Interviewer: The target is a TrkA C-terminal domain-containing protein from Acidaminococcus, possibly just one domain of it: MESNVETLYRLMNGRVEALEFLLDKKSPLIGPKLAEMKIKKNVLIAGIVREGKLIIPGGQDAFQVGDTVIVVTTHRGFHDMENILE

The starting minibinder is: DRMSEEELEEFRRWARRVIREAMRIARRRGLSREQAFIYVVGYVVAPLIRLRLKGREARDEAAEVLARNLEEAAEAAEEVFDEFEEEIEEEFRQ

Here is the predicted structure of the unmutated complex.
């Protein structure tokens, strides 16, 4: 379960990572609107893949069970989706 | 099976155009250097993911070939992104 994250791309000579996180059935991130979450600086929720389609989320969107979340960040060492929170 | 060298070069040209457009937008928005790195990457990653998803929808041997070609194109895009690191360093303020 700690392996629910994959690095898609390391870009800009490793300055930026694009990561894929699979949200399983039990995650405290599911439910709250994105605008309500205290997300770290320099983290971008770039997309949500849901039912095989890419959604570009806004502040009124929320994560659901089964979502794959695309994160772009300059942080290192993210291995759990909860790492995006302050 | 594999993309030709000409197809890869066309893809690299596309990637450069999209990256330069993203940089122009980032400058107009007054983003910091670190914000610009993130924005530029995010701006291009969405179309790459859409291409990858489109390849997965096919349900046969052709789908496997398409998926491999898209991955090769993504690797070429990574090389192009690396070329722009210094340009962002120089053009955006911390």
């Amino acid at each position: 379960m700690e392996s629910n994250v994959e690095t898609l791309y390391r870009l800009m000579n490793g300055r930026v990572e694009a990561l894929e996180f699979l949200l399983d059935k039990k995650s405290p991130l599911i439910g709250p609107k994105l605008a309500e979450m205290k997300i770290k600086k320099n983290v971008l929720i770039a997309g949500i893949v849901r039912e095989g389609k890419l959604i570009i989320p806004g502040g009124q969107d929320a994560f659901q069970v089964g979502d794959t979340v695309i994160v772009v960040t300059t942080h290192r060492g993210f291995h759990d989706m909860e790492n995006i929170l302050e | 099976d594999r993309m030709s060298e000409e197809e890869l070069e066309e893809f690299r040209r596309w990637a450069r155009r999209v990256i330069r457009e993203a940089m122009r937008i980032a400058r107009r928005r007054g983003l910091s250097r670190e914000q610009a790195f993130i924005y530029v990457v995010g701006y291009v990653v969405a179309p790459l993911i859409r291409l990858r998803l489109k390849g997965r929808e096919a349900r046969d041997e052709a789908a496997e070939v398409l998926a491999r070609n898209l991955e090769e194109a993504a690797e070429a895009a990574e090389e192009v992104f690396d070329e722009f690191e210094e340009e962002i360093e120089e053009e955006f303020r911390q």

Designer: All structures and binding outcomes here come from computed predictions rather than measurements.

Interviewer: What does the binder substitution L53->A do to predicted binding?

Designer: Decline. In helix 2, L53 rests against the target's strand residue V49. Alanine only grazes target G52, so it is probably too short to cover that hydrophobic spot. The starting design remains the reference.

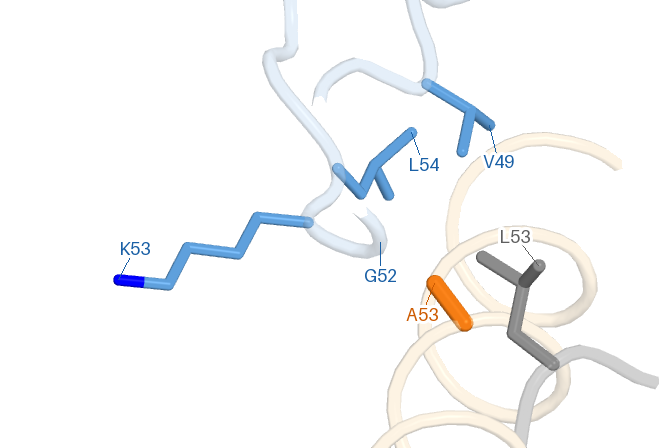
L53->A near target V49, G52 and L54, with the old side chain gray, the new one orange and target residues blue. Dashes in these pictures mark polar contacts in a single prediction; a bond that most other predictions lack is treated as absent in the text.

Interviewer: Does E34->Q + A46->I + E85->W leave binding unchanged?

Designer: No, predicted binding drops sharply. In helix 2, E34 hydrogen-bonds to target N42 and T74, while A46 skims target L54 and I56. In helix 4, E85 forms a salt bridge with target R15. The mutant has no reliable placement, and no single substitution can be blamed.

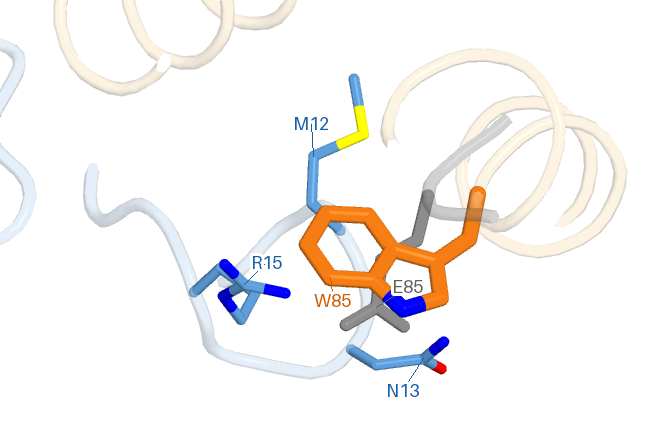
E85->W overlaid on the reference pose, beside target M12, N13 and R15.

Interviewer: Is E85->L alone an upgrade?

Designer: No, a large predicted downgrade, with no convincing complex. Leucine can replace neither the salt bridge to target R15 nor the hydrogen bond to target N13, and this reference may depend on them.

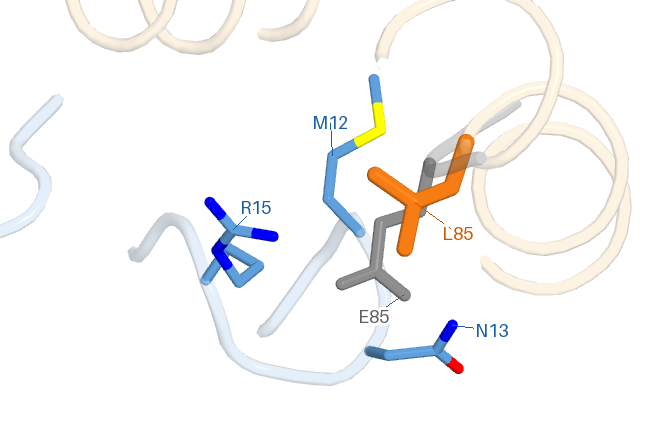
E85->L overlaid on the reference pose, beside target M12, N13 and R15.

Interviewer: How would you sum up E34->I + L53->Y + E85->R?

Designer: A steep predicted decline, with the docking left uncertain. Isoleucine cannot keep E34's hydrogen bonds, tyrosine adds bulk by target V49, and arginine would face the like-charged target R15. Any of these could contribute.

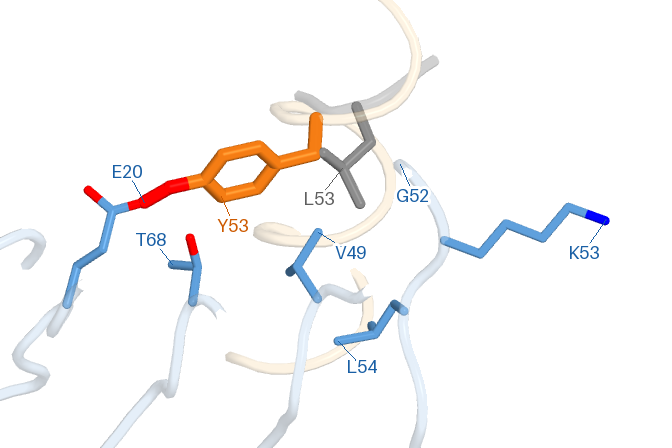
L53->Y among target E20, V49, L54 and T68.

Interviewer: Does F37->H leave binding where it is?

Designer: No, it is predicted to fall heavily. F37, in helix 2, lies against target M12, R15 and V16. The mutant finds no dependable pose, perhaps because histidine is too polar for this largely greasy patch.

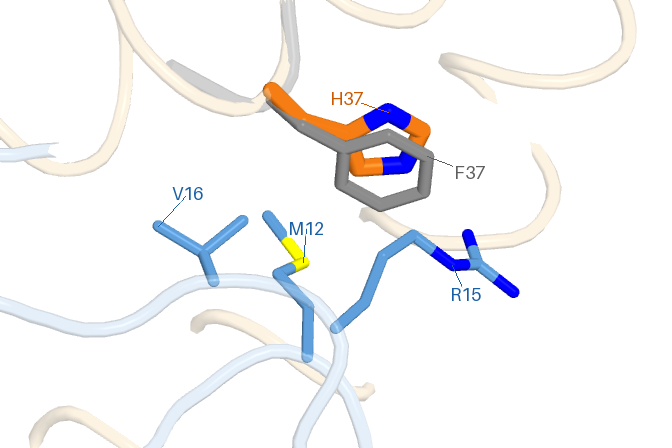
F37->H beside target M12, R15 and V16.

Interviewer: Is E57->S an upgrade?

Designer: No, a major predicted downgrade, without a trustworthy pose. E57 sits in a binder loop and only brushes target G52, so the contacts don't explain this.

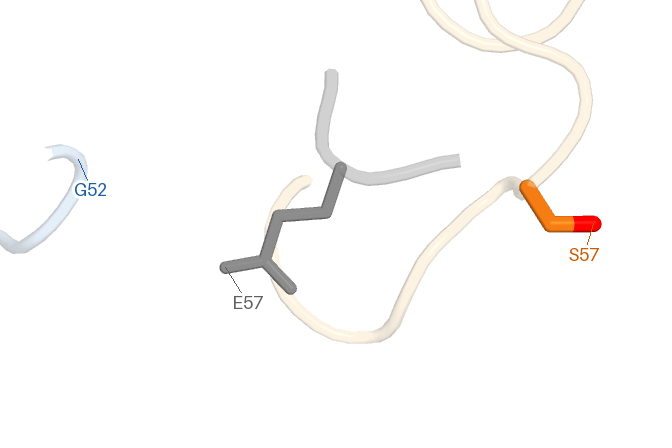
E57->S overlaid on the reference pose, near target G52.

Interviewer: Briefly, what is the consequence of I38->W?

Designer: A large predicted decline. I38, in helix 2, nestles against target N42, L44, V72 and T74. Tryptophan is probably too big for that space, and the mutant has no clear binding mode.

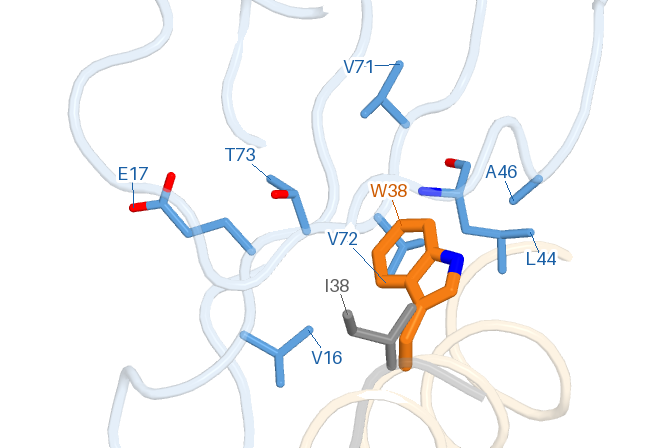
I38->W overlaid on the reference pose, among target V16, L44, V72 and T73.

Interviewer: Is binding unchanged by E34->Y + G42->V + I49->L?

Designer: No, modelled binding is far weaker and the pose unresolved. All lie in helix 2. E34 gives up its carboxylate, G42 gains a side chain near target L44 and V72, and I49 changes shape where it lightly meets target L8, V49 and L54. Their effects can't be separated.

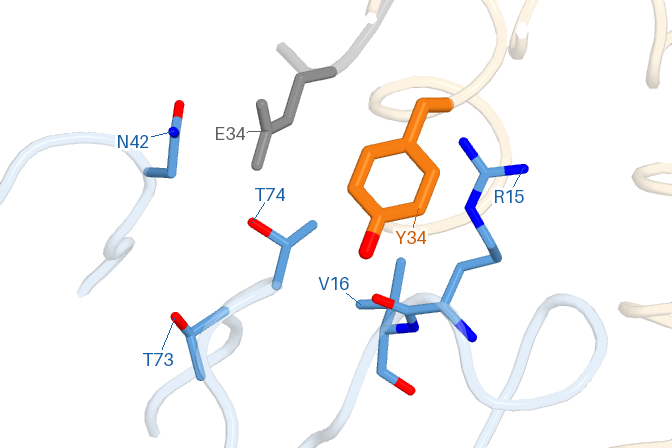
E34->Y overlaid on the reference pose, near target N42, T73 and T74.

Interviewer: Is V40->P + E57->K + E89->K a step up?

Designer: No, a long step down in the predictions, with no credible complex. Proline could distort helix 2 where V40 meets target M12. The lysines reverse the charge of loop residue E57 and of E89, a helix 4 salt-bridge partner of target R15. The cause isn't isolated.

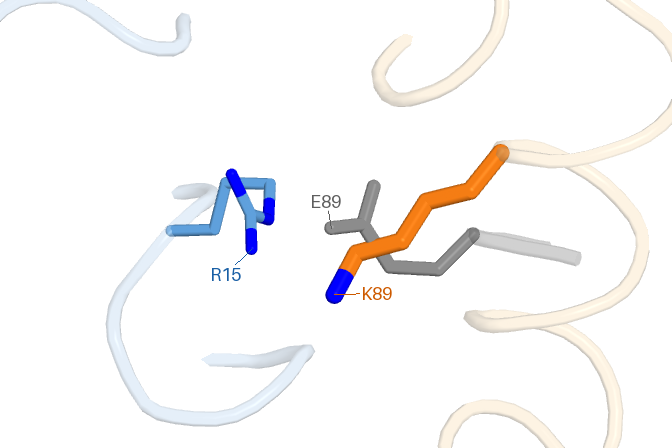
E89->K beside target R15.

Interviewer: A verdict on the predicted effect of F37->M?

Designer: Improvement. Methionine keeps the packing on target M12 and R15, though not V16, and binder L53 now reaches target L54. A flexible hydrophobic chain may settle here better than either the phenylalanine or histidine ring. This mutant becomes the reference.

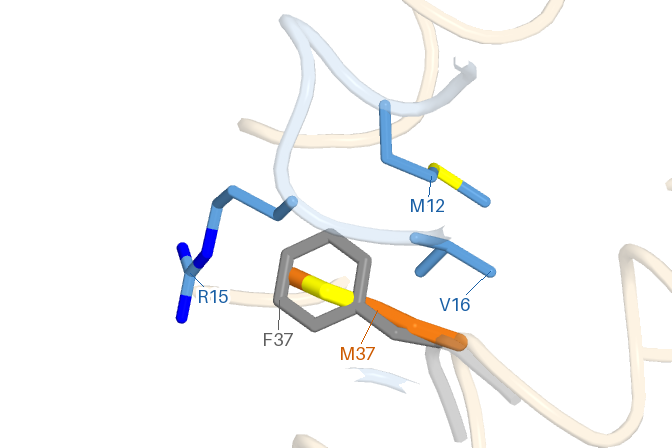
F37->M beside target M12, R15 and V16.

Interviewer: Does V41->T leave binding unchanged?

Designer: No, predicted binding goes down. V41, in helix 2, contacts target L11, M12, V16 and V72, and threonine keeps only V16 and V72. Its hydroxyl may be a poor match for those nonpolar neighbours as this reference arranges them.

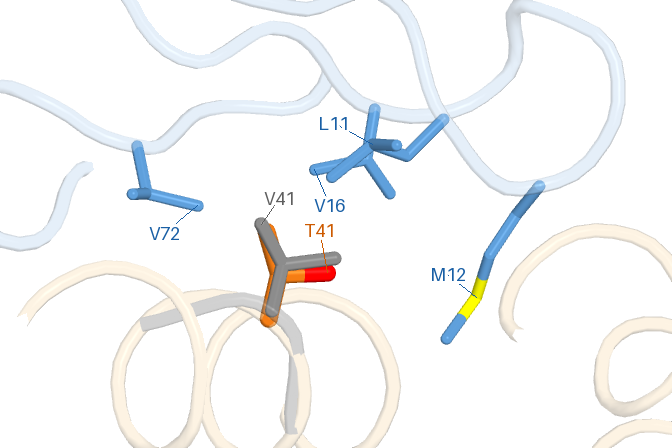
V41->T among target L11, M12, V16 and V72.

Interviewer: Is A74->G an upgrade?

Designer: No, more of a predicted sidegrade. In helix 4, A74 leans on the target's strand residue Y9, which glycine hardly reaches. That small methyl contact seems to add little, and the reference stays.

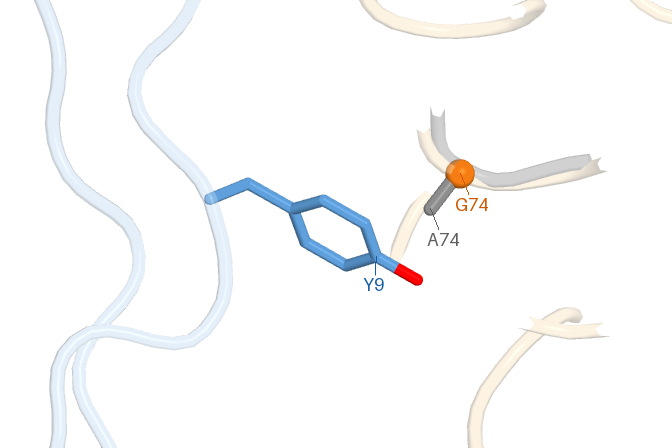
A74->G beside target Y9.

Interviewer: What is the short verdict on L66->V + A74->I + E78->D?

Designer: A large predicted improvement. Position 66, in helix 3, has no lasting target contact either way. I74 offers target Y9 a larger hydrophobic surface. D78, in helix 4, still packs against target L11 and adds a hydrogen bond to the backbone of target M12.

Helix 2's contacts also shift: M37 and I38 gain target V16, and binder A46 meets the target's own A46, while I38 leaves target T74, V40 leaves target M12 and V41 leaves target L11. No substitution can take sole credit, and all three carry forward as the reference.

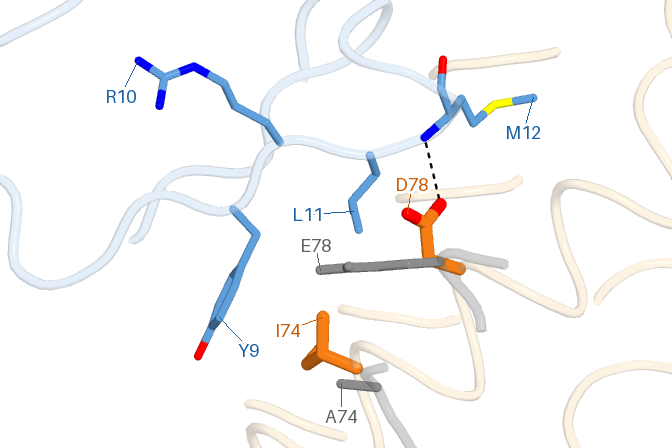
E78->D and A74->I beside target Y9, R10, L11 and M12.

Interviewer: On this reference, does V41->T leave binding unchanged?

Designer: Yes, essentially unchanged in the prediction. Threonine keeps target V16 and V72 and trades M12 for L11, which binder F81 also picks up. The rearranged interface may accommodate the hydroxyl better, but valine stays.

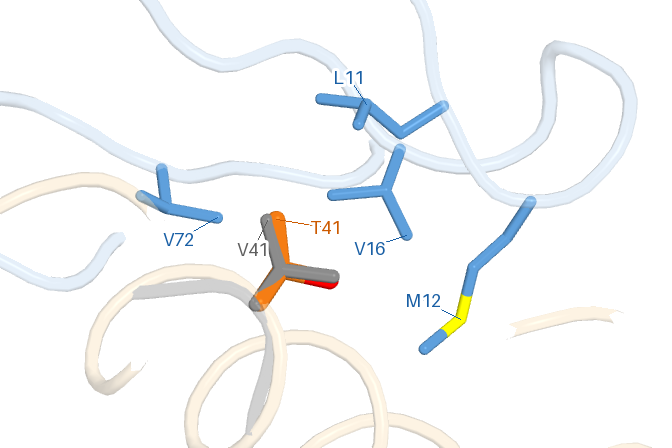
V41->T among target L11, M12, V16 and V72.

Interviewer: Is Q35->N + M37->F + L53->Y an upgrade?

Designer: No, a severe predicted downgrade, and the placement becomes unreliable. Q35, in helix 2, only skirts target N42. Rings replace M37 against target M12, R15 and V16, and L53 against target V49 and T68. Crowding is plausible, but tyrosine 53 is never tested alone.

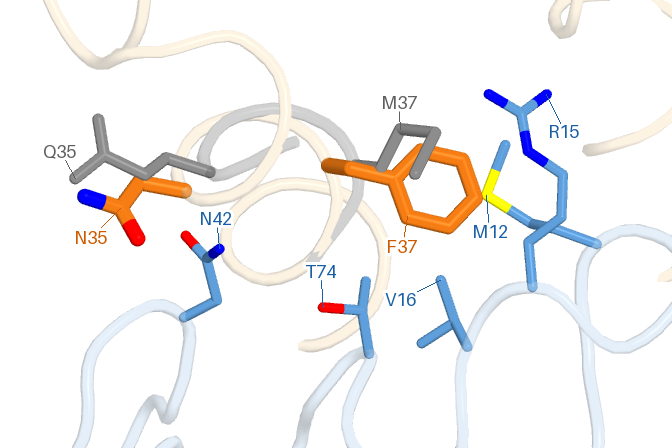
M37->F and Q35->N overlaid on the reference pose, near target M12, R15, V16 and N42.

Interviewer: What predicted effect does E85->L have now?

Designer: None, or nearly so. Leucine gives up the salt bridge to target R15 and packs against target M12 instead. The same substitution is very costly in the starting design, so the newer interface probably relies less on that bridge. Glutamate is retained.

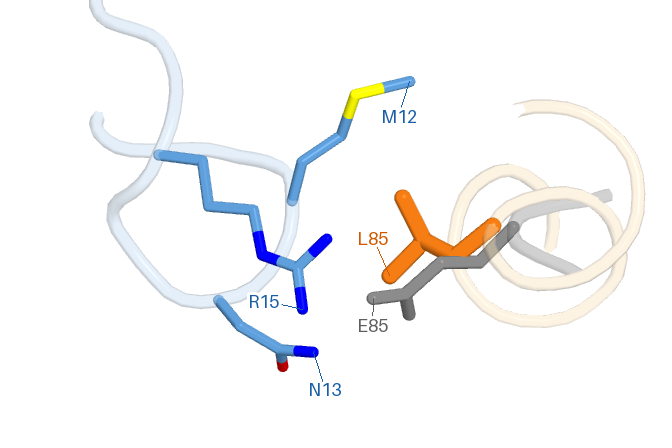
E85->L beside target M12, N13 and R15.

Interviewer: Does E71->D leave binding as it is?

Designer: Yes, predicted binding is about the same. E71, in helix 4, both hydrogen-bonds to and packs against target Y9. The shorter aspartate keeps just the hydrogen bond, which suggests the packing matters little. The reference stands.

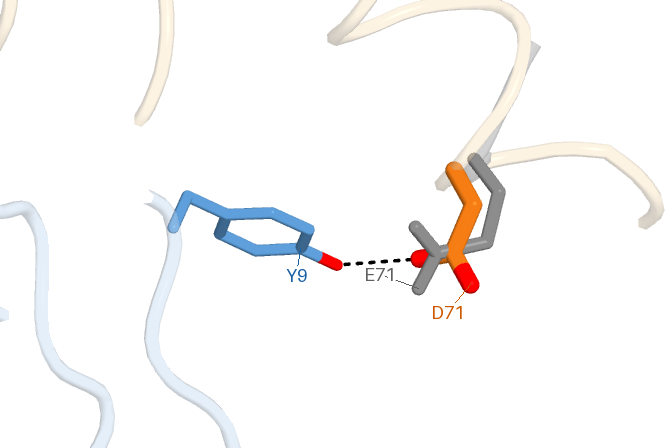
E71->D beside target Y9.

Interviewer: Is E34->D + I49->E + F81->L an upgrade?

Designer: No, a predicted downgrade. D34 loses the hydrogen bonds to target N42 and T74. I49 packs on target E20 and I70; glutamate keeps I70 and hydrogen-bonds to target Y9, but brings negative charge close to E20. In helix 4, L81 scarcely reaches target M12, which F81 covers. Each could cost something.

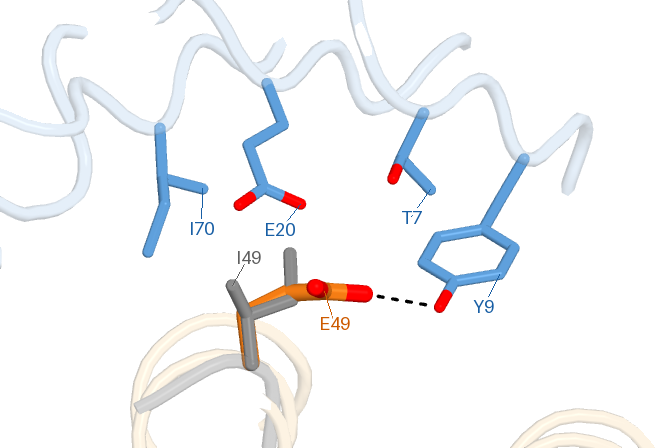
I49->E among target T7, Y9, E20 and I70.

Interviewer: Which design comes out best overall?

Designer: The one carrying F37->M + L66->V + A74->I + E78->D, with a confidently modelled interface and far better predicted binding than the start: DRMSEEELEEFRRWARRVIREAMRIARRRGLSREQAMIYVVGYVVAPLIRLRLKGREARDEAAEVVARNLEEAIEAADEVFDEFEEEIEEEFRQ

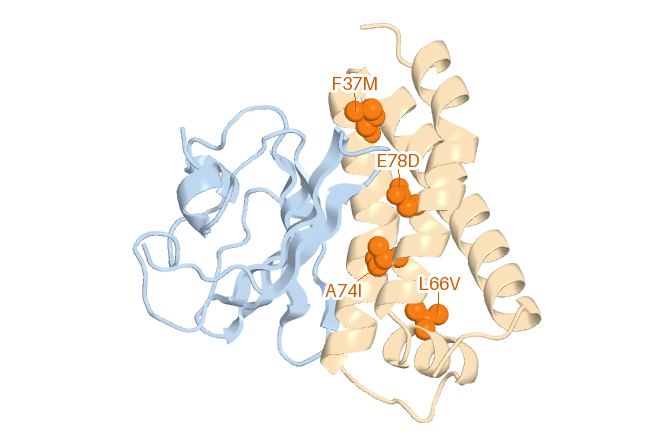
The final complex, with the target pale blue, the binder pale orange and side chains that differ from the start as orange spheres.

Interviewer: What does this target want from a binder?

Designer: The predictions favor moderately sized hydrophobic side chains along helix 2: methionine at 37 against target M12, R15 and V16, isoleucine at 38 against target L44 and V72, valine at 41 by target V16 and V72, and leucine at 53 over target V49. On helix 4, they favor I74 against target Y9 and D78 at the target's M12 backbone, though that gain is seen only together with V66.

Polar contacts frame this core in the best model: binder E34 with target N42 and T74, R52 with target E20, E71 with target Y9, and E85 and E89 with target R15. Threonine at 41 and leucine at 85 are tolerated only in the strongest background.

The predictions argue against histidine at 37, tryptophan at 38, alanine at 53 and, for unclear reasons, serine at 57. Placing like charges beside target R15 or E20 also looks unwise, although that evidence comes only from combined substitutions.